# Side-chain substitutions in a minibinder against a bacterial SnoaL-like protein

An exposed β-sheet poses a mixed chemical problem: a binder must cover its hydrophobic side chains, accommodate the charged ones among them and find partners for open backbone groups. Here that surface belonged to a bacterial SnoaL-like domain-containing protein, and the partner was an 84-residue minibinder. Every structure and outcome below came from computation, and none from an assay.

Target sequence, possibly one domain of the protein: MNTEQVARKVVELVRKQAWYEALDTLYDDNIVSVEAYSAGGGSPETRGKEGVRGKIDWWVNAMEVHSFKASEPFVAHDRFVVQYDADVTDKKSKERRKLSEVGVYTVKDGKIVREEFLPRVEA

Starting binder: MDIAEKILEKIKEILKKYPDYELFYRRQKDVLAFGIKSKNDDPKVVLLLVEIKGKSFSYSIVASDEMLKIVKELKEMLEEILKQ

Computed backbone of the complex, before any changes:
Amino acid sequence: MNTEQVARKVVELVRKQAWYEALDTLYDDNIVSVEAYSAGGGSPETRGKEGVRGKIDWWVNAMEVHSFKASEPFVAHDRFVVQYDADVTDKKSKERRKLSEVGVYTVKDGKIVREEFLPRVEA
Amino acid sequence: MDIAEKILEKIKEILKKYPDYELFYRRQKDVLAFGIKSKNDDPKVVLLLVEIKGKSFSYSIVASDEMLKIVKELKEMLEEILKQ
Repeated sequence: MNTEQVARKVVELVRKQAWYEALDTLYDDNIVSVEAYSAGGGSPETRGKEGVRGKIDWWVNAMEVHSFKASEPFVAHDRFVVQYDADVTDKKSKERRKLSEVGVYTVKDGKIVREEFLPRVEA
Repeated sequence: MDIAEKILEKIKEILKKYPDYELFYRRQKDVLAFGIKSKNDDPKVVLLLVEIKGKSFSYSIVASDEMLKIVKELKEMLEEILKQ
């Protein structure tokens, strides 16, 4: 698969909230995943599919998802960009939040080798 | 001020004209990624990637067609910095 084909498949799967299928089929074994924000002051970086699976496990168990939207992918060379919007309730705090993220993905040999969620900054 | 800080500052100045847009930014070494996203149900995006090369840089922009005005402003700003 080329970069555009990977990007379209990512968007198809995440729109169905098929997180584990996306991880298992589209990600490199040595994936580097970078969160927009660092929890607990440590590195926002997670390496390997097992680490990313742990983050998916957390999301699935921690959030009640009222809506989840992913843009069509915007592709340039070996990278693609997807915008995400979610309306969720944190099950522990019961706080309802709207999440807005921009994900940047790097593709090599038909697999995602890096995903990076950009932090929002005040303009 | 280094090139990255200058570019970020100029983008923030441009975005004062676009109060409905959100700015996203991360720097990793010599690569800067800027995401500019509209606030609505069908959000539009600009991704600006900048690679710093010594005292200069290269850039690429990926954008939705509806974002052409801000893209033009970004390009003009970046080309002005490159003339220095």

In the starting model, the binder's first strand made backbone hydrogen bonds with target Pro119 and Val121. Its other strands lay across target Phe74, Ala76, Val81, Val104 and Leu118. Each mutant was built on the best design so far, the incumbent, and compared with it.

## Gly35Val

Gly35Val, in the binder's second strand, was predicted to stabilize the complex greatly. Glycine had only grazed target Leu118, whereas valine packed against Val81, Val102 and Leu118. Binder Gln28 also gained a hydrogen bond to target Glu45. Valine suits a β-strand and probably filled a gap over this hydrophobic patch. The mutant became the incumbent.

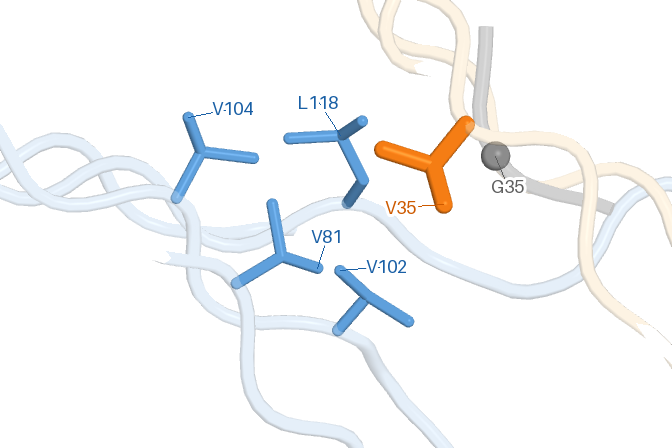
Gly35Val near target Val81, Val102, Val104 and Leu118, with the old residue in gray, the new side chain in orange and target residues in blue. Only one of the repeated predictions is pictured each time, with dashes for its possible hydrogen bonds; the text follows the consensus of the predictions, so the two can differ.

## Leu23Trp

With Leu23Trp, in the first strand, predicted binding was reduced. Tryptophan kept both the backbone hydrogen bond and the packing that leucine had made with target Val121. Elsewhere, binder Glu22 lost its packing against target Arg120, as did binder Arg26 against target Val34 and Glu116, while contacts formed with target Glu72, Phe74 and Arg79. The interface may have shifted unfavorably, and leucine stayed.

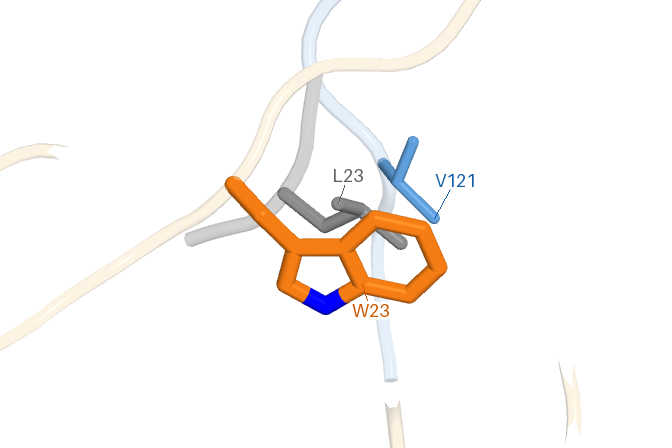
Leu23Trp beside target Val121.

## Phe24Ile

Phe24Ile was predicted to destabilize the complex severely. From the first strand, phenylalanine had reached target Gln83, Glu101, Val102, Leu118, Pro119 and Arg120. The mutant could not be placed reliably on the target, so its contacts are unknown. Isoleucine is also hydrophobic, which suggests that the ring's breadth and shape mattered.

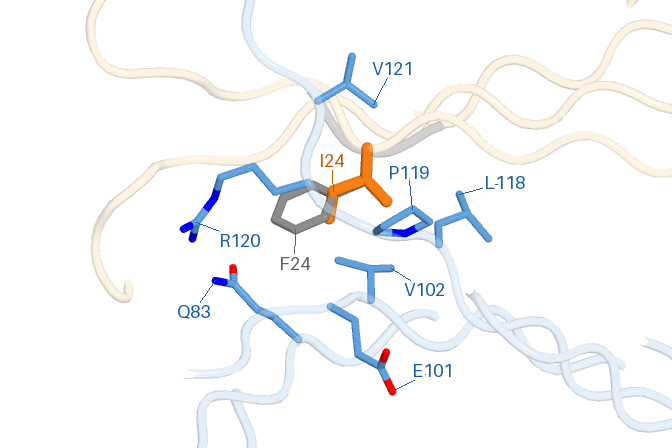
Phe24Ile laid onto the incumbent's pose, among target Gln83, Val102, Leu118 and Arg120.

## Tyr25Met

Predicted binding fell with the first-strand substitution Tyr25Met. The backbone hydrogen bond to target Pro119 survived, but tyrosine's packing against target Val121 disappeared. A flexible methionine probably covered that valine less well than a flat ring had, and tyrosine was retained.

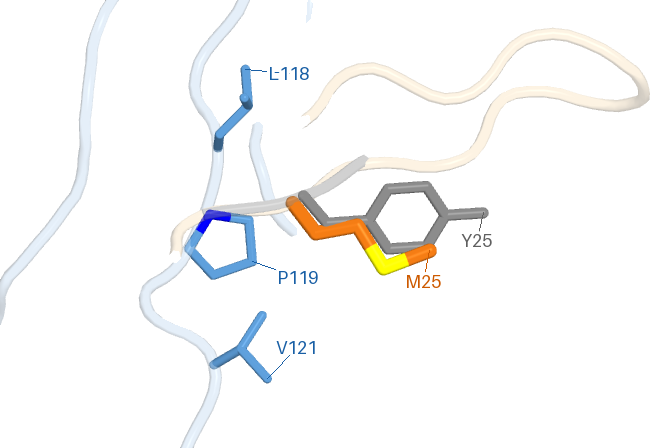
Tyr25Met with target Leu118, Pro119 and Val121.

## Leu23Glu/Phe24Asp

The pair Leu23Glu/Phe24Asp sharply reduced predicted binding. The original side chains had covered target Val121 and the patch around Val102 and Leu118, and no dependable arrangement emerged for their replacements. Burying carboxylates on those surfaces would probably be costly, even near target Arg120, but the two effects could not be separated.

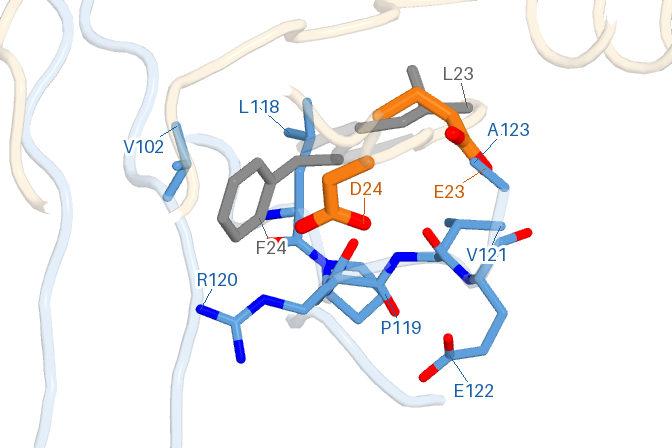
Leu23Glu/Phe24Asp superimposed on the incumbent's pose, near target Val102, Leu118, Arg120 and Val121.

## Leu23Phe

A large loss of predicted binding followed Leu23Phe. Like leucine, phenylalanine packed against target Val121 and kept the backbone hydrogen bond. As with tryptophan, binder Glu22 and Arg26 lost packing against target Arg120 and Val34, respectively. Arg26 also lost a hydrogen bond to the backbone of target Ala36, though new contacts appeared elsewhere. An aromatic ring here may disturb the strand's seating, but the contacts do not clearly explain why the smaller ring fared worse.

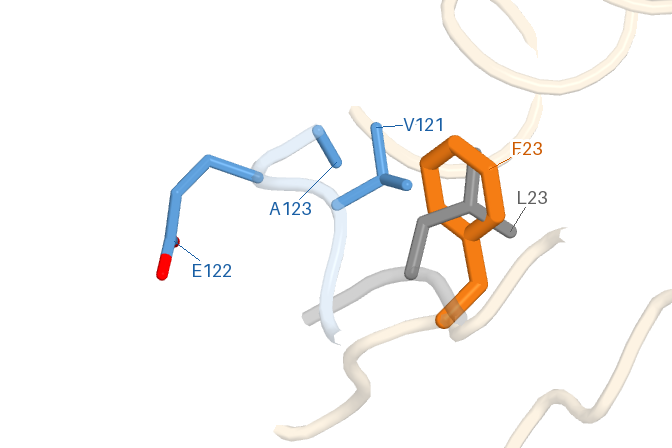
Leu23Phe alongside target Val121, Glu122 and Ala123.

## Phe24Arg/Ser64Val

Together, Phe24Arg/Ser64Val were predicted to destabilize the complex markedly. Arginine still lay against target Leu118, Pro119 and Arg120 and hydrogen-bonded to the Leu118 backbone. However, it gave up the ring's contacts with Gln83, Glu101 and Val102 and brought positive charge close to Arg120. In a binder loop, Val64 packed against target Phe74, which serine had only brushed. Lost coverage and repulsion at position 24 seem the likelier cause, although neither substitution was tested alone.

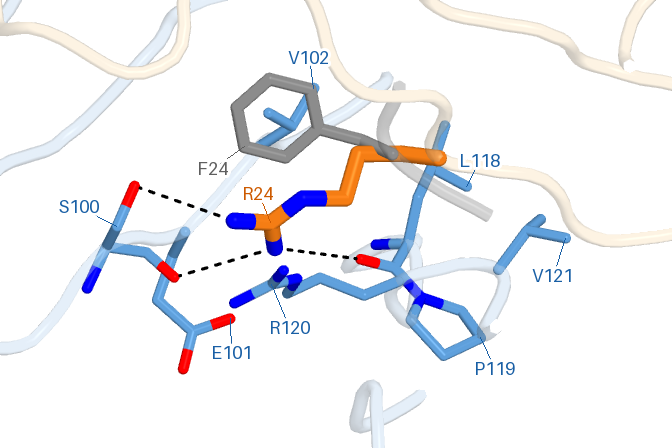
Phe24Arg among target Val102, Leu118, Pro119 and Arg120.

## Leu47Ala

Leu47Ala, in the third strand, greatly reduced predicted binding. Leucine had rested on target Val104, while alanine made no persistent target contact. Binder Arg26 also lost hydrogen bonds to the backbone of target Glu35 and Ala36. A methyl group was presumably too short to span the space between the sheets.

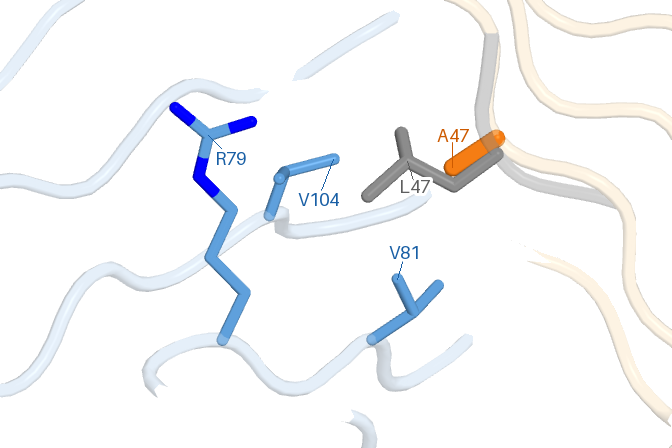
Leu47Ala opposite target Arg79, Val81 and Val104.

## Phe24Ile/Val45Ile

Predicted binding was far lower for Phe24Ile/Val45Ile. In the incumbent, Phe24 had covered the patch around target Val102, and third-strand Val45 had touched target Phe74. The mutant had no trustworthy bound geometry. Since Phe24Ile alone had behaved the same way, this said little about Val45Ile.

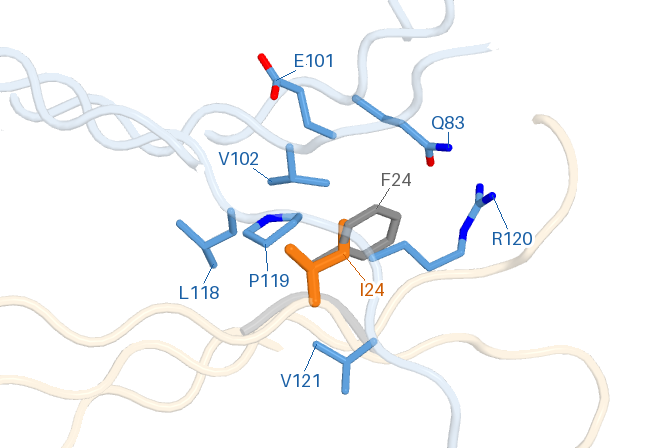
Phe24Ile from the double mutant, overlaid on the incumbent's pose near target Gln83, Val102 and Leu118.

## Phe24Val

Phe24Val was predicted to weaken the complex substantially. Its placement was too uncertain to tell what replaced the ring's contacts around target Val102 and Leu118. Valine favors strands, but it probably lacked the reach to cover this broad patch.

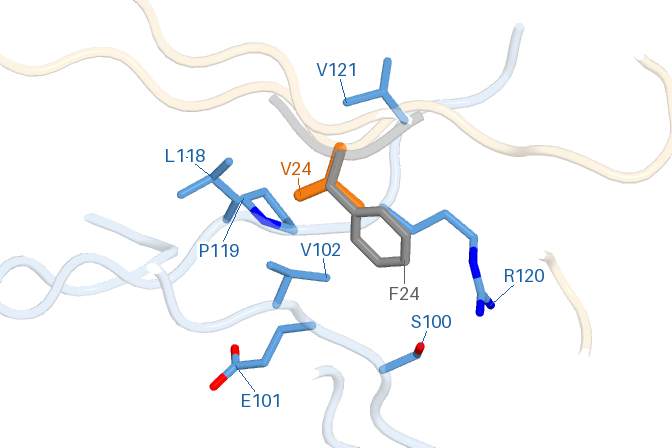
Phe24Val set onto the incumbent's pose, with target Ser100, Val102, Leu118 and Arg120.

## Val35Pro/Val62Phe

For Val35Pro/Val62Phe, predicted binding dropped steeply. Binder Val35 had packed against target Val81, Val102 and Leu118, and fourth-strand Val62 against target Ala76. The mutant yielded no reliable docking arrangement. Proline lacks an amide hydrogen and may have disrupted the second strand, or phenylalanine may have crowded its site, but the pair left this unresolved.

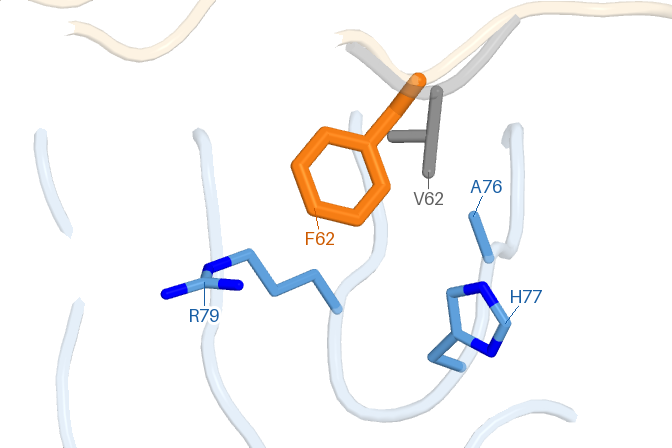
Val62Phe mapped onto the incumbent's pose, beside target Ala76, His77 and Arg79.

## Val62Met

Val62Met improved predicted binding. Where valine had reached only target Ala76, methionine contacted Phe74, Ala76, His77 and Arg79. Binder Leu47 also gained packing against target Arg79 and Val81. The longer, unbranched chain could probably follow the surface where the target strand meets a loop. Met62 joined Val35 in the incumbent.

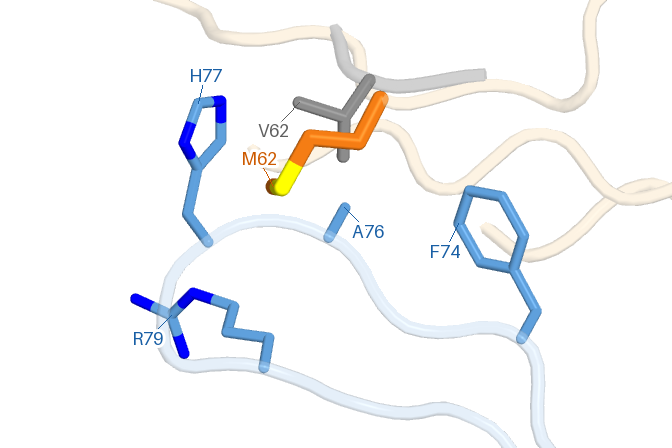
Val62Met with target Phe74, Ala76, His77 and Arg79.

## Leu47Ala in the Met62 background

On the new incumbent, Leu47Ala was again predicted to destabilize the complex strongly. Leucine had now been covering target Arg79, Val81 and Val104, and alanine held none of these contacts. Binder Met62 also lost touch with target His77. The added packing at position 62 apparently could not stand in for this leucine.

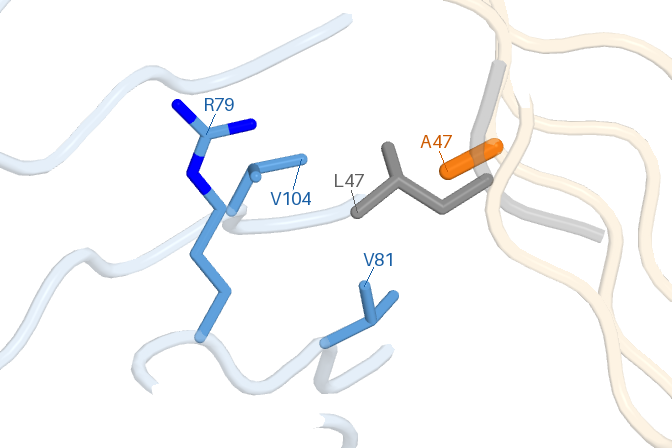
Leu47Ala facing target Arg79, Val81 and Val104.

## Pro43Arg/Leu49Lys

The combination Pro43Arg/Leu49Lys was predicted to stabilize the complex. In the third strand, Leu49 had packed against target Arg79, whereas lysine formed a salt bridge with target Glu116. Loop position 43 remained marginal, skimming target Glu72 as proline and Phe74 as arginine. Its neighbor Asp42 gained packing against target Ser71 and a hydrogen bond to the Glu72 backbone, while binder Leu47 lost contact with target Val81. The salt bridge and the altered loop are both plausible contributors, so neither substitution can take sole credit. Both were carried forward.

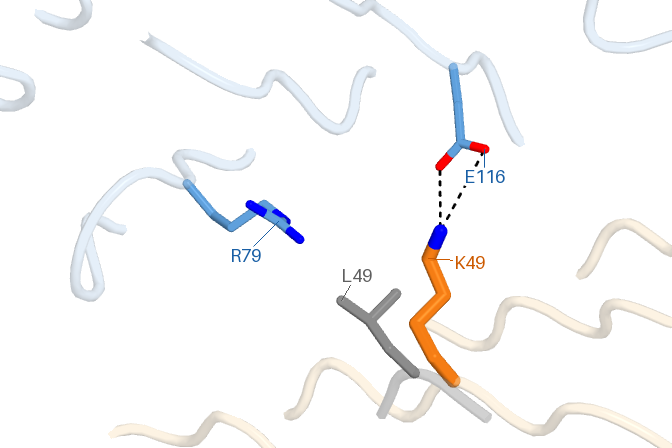
Leu49Lys near target Arg79 and Glu116.

## Phe34Trp

Phe34Trp left predicted binding essentially unchanged. Both residues made only glancing contact with target Leu118. Side chains alternate along a strand, so with binder Ala33 and Val35 facing the target, this one probably pointed away. The incumbent kept phenylalanine.

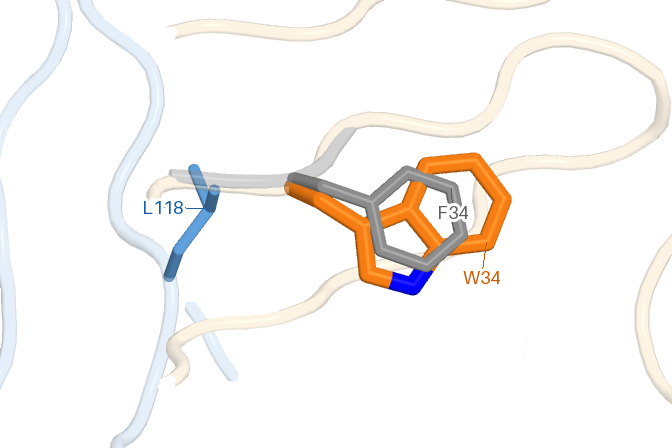
Phe34Trp and target Leu118.

## Phe24Leu

With Phe24Leu, predicted binding was greatly reduced. The ring's contacts, stretching from target Gln83 to Arg120, gave way to a complex that could not be modelled with confidence. Leucine is not β-branched, so the problem it shared with isoleucine and valine was more likely the missing aromatic surface.

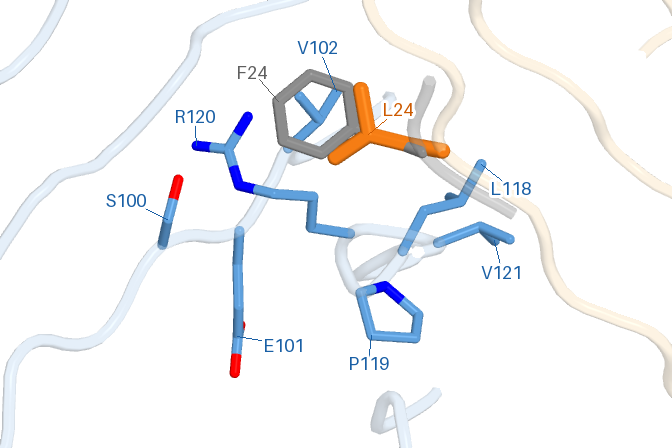
Phe24Leu laid over the incumbent's pose, among target Val102, Leu118, Pro119 and Arg120.

## Arg26Val

The first-strand substitution Arg26Val was predicted to destabilize the complex considerably. Arginine had packed against target Val34 and Leu118. Valine kept Leu118 but exchanged Val34 for Ala36, and binder Val35 lost contact with target Val81. Arginine made no salt bridge in this incumbent, so its long reach may have mattered more than its charge.

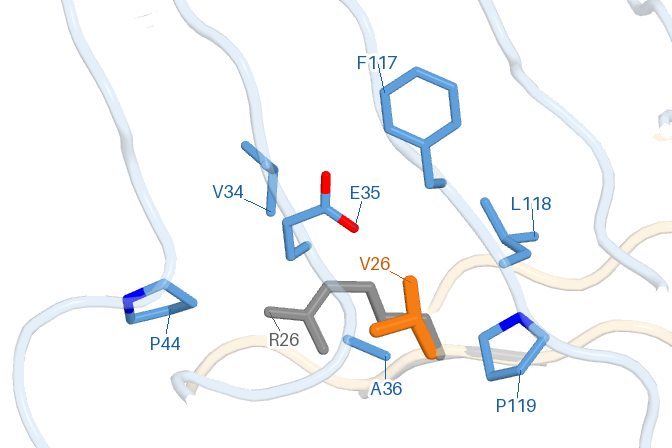
Arg26Val with target Val34, Ala36 and Leu118.

## Arg26Pro

Arg26Pro brought a large reduction in predicted binding. Like valine, proline contacted target Ala36 and Leu118 but not Val34, and binder Val35 again lost target Val81. The hydrogen bond from binder Gln28 to target Glu45 also disappeared. Proline may have strained the strand, though the valine result suggests that losing arginine was damaging in itself.

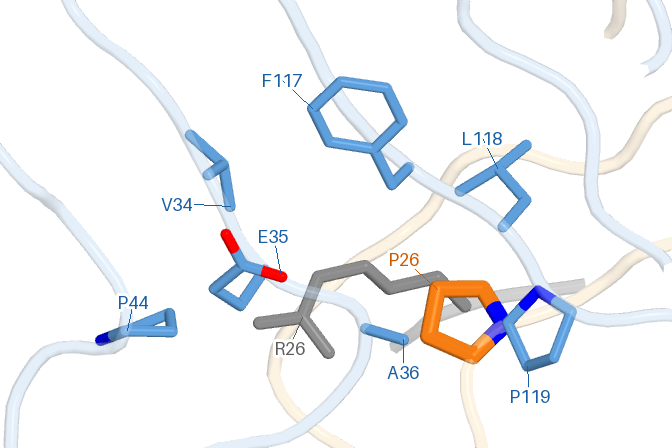
Arg26Pro beside target Val34, Ala36 and Leu118.

## Gly35Val/Pro43Arg/Leu49Lys/Val62Met

The best design in the series carried Gly35Val/Pro43Arg/Leu49Lys/Val62Met. Its predicted binding was greatly improved over the start, and its interface was modelled with confidence.

Final binder: MDIAEKILEKIKEILKKYPDYELFYRRQKDVLAFVIKSKNDDRKVVLLKVEIKGKSFSYSIMASDEMLKIVKELKEMLEEILKQ

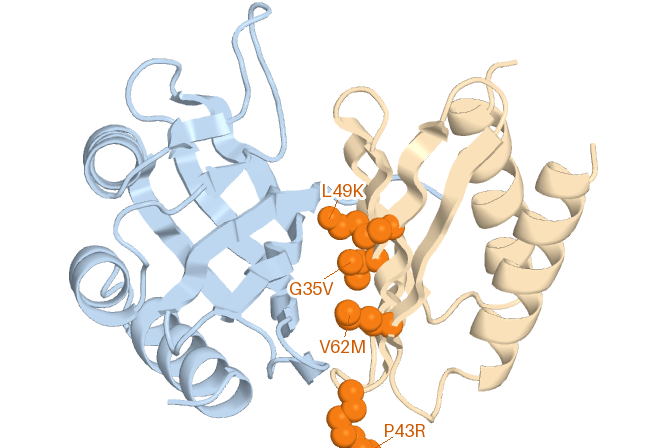
The final complex, with the target in pale blue, the binder in pale orange and the side chains that differ from the start as orange spheres.

## What the predictions favor at this site

The predictions favored a first strand that pairs with the backbone of target Pro119 and Val121 and presents a particular set of side chains. Binder position 24 called for phenylalanine over target Val102 and Leu118, since every mutant lacking it fared far worse. Around it, leucine was preferred at 23, tyrosine at 25 and a long arginine at 26.

Across the rest of the binder's sheet, the models favored hydrophobic side chains sized to the gap: valine at 35 over target Val81, Val102 and Leu118, leucine at 47 over Val104, and methionine at 62 over Ala76, His77 and Arg79. Binder Lys49, paired with target Glu116, was favored in company with Arg43, while extra bulk at 34 offered nothing.

The predictions argue against aromatic residues at binder position 23, aliphatic or charged replacements at 24, and shortened side chains at 26 or 47. They also suggest keeping proline out of the strands that carry the interface.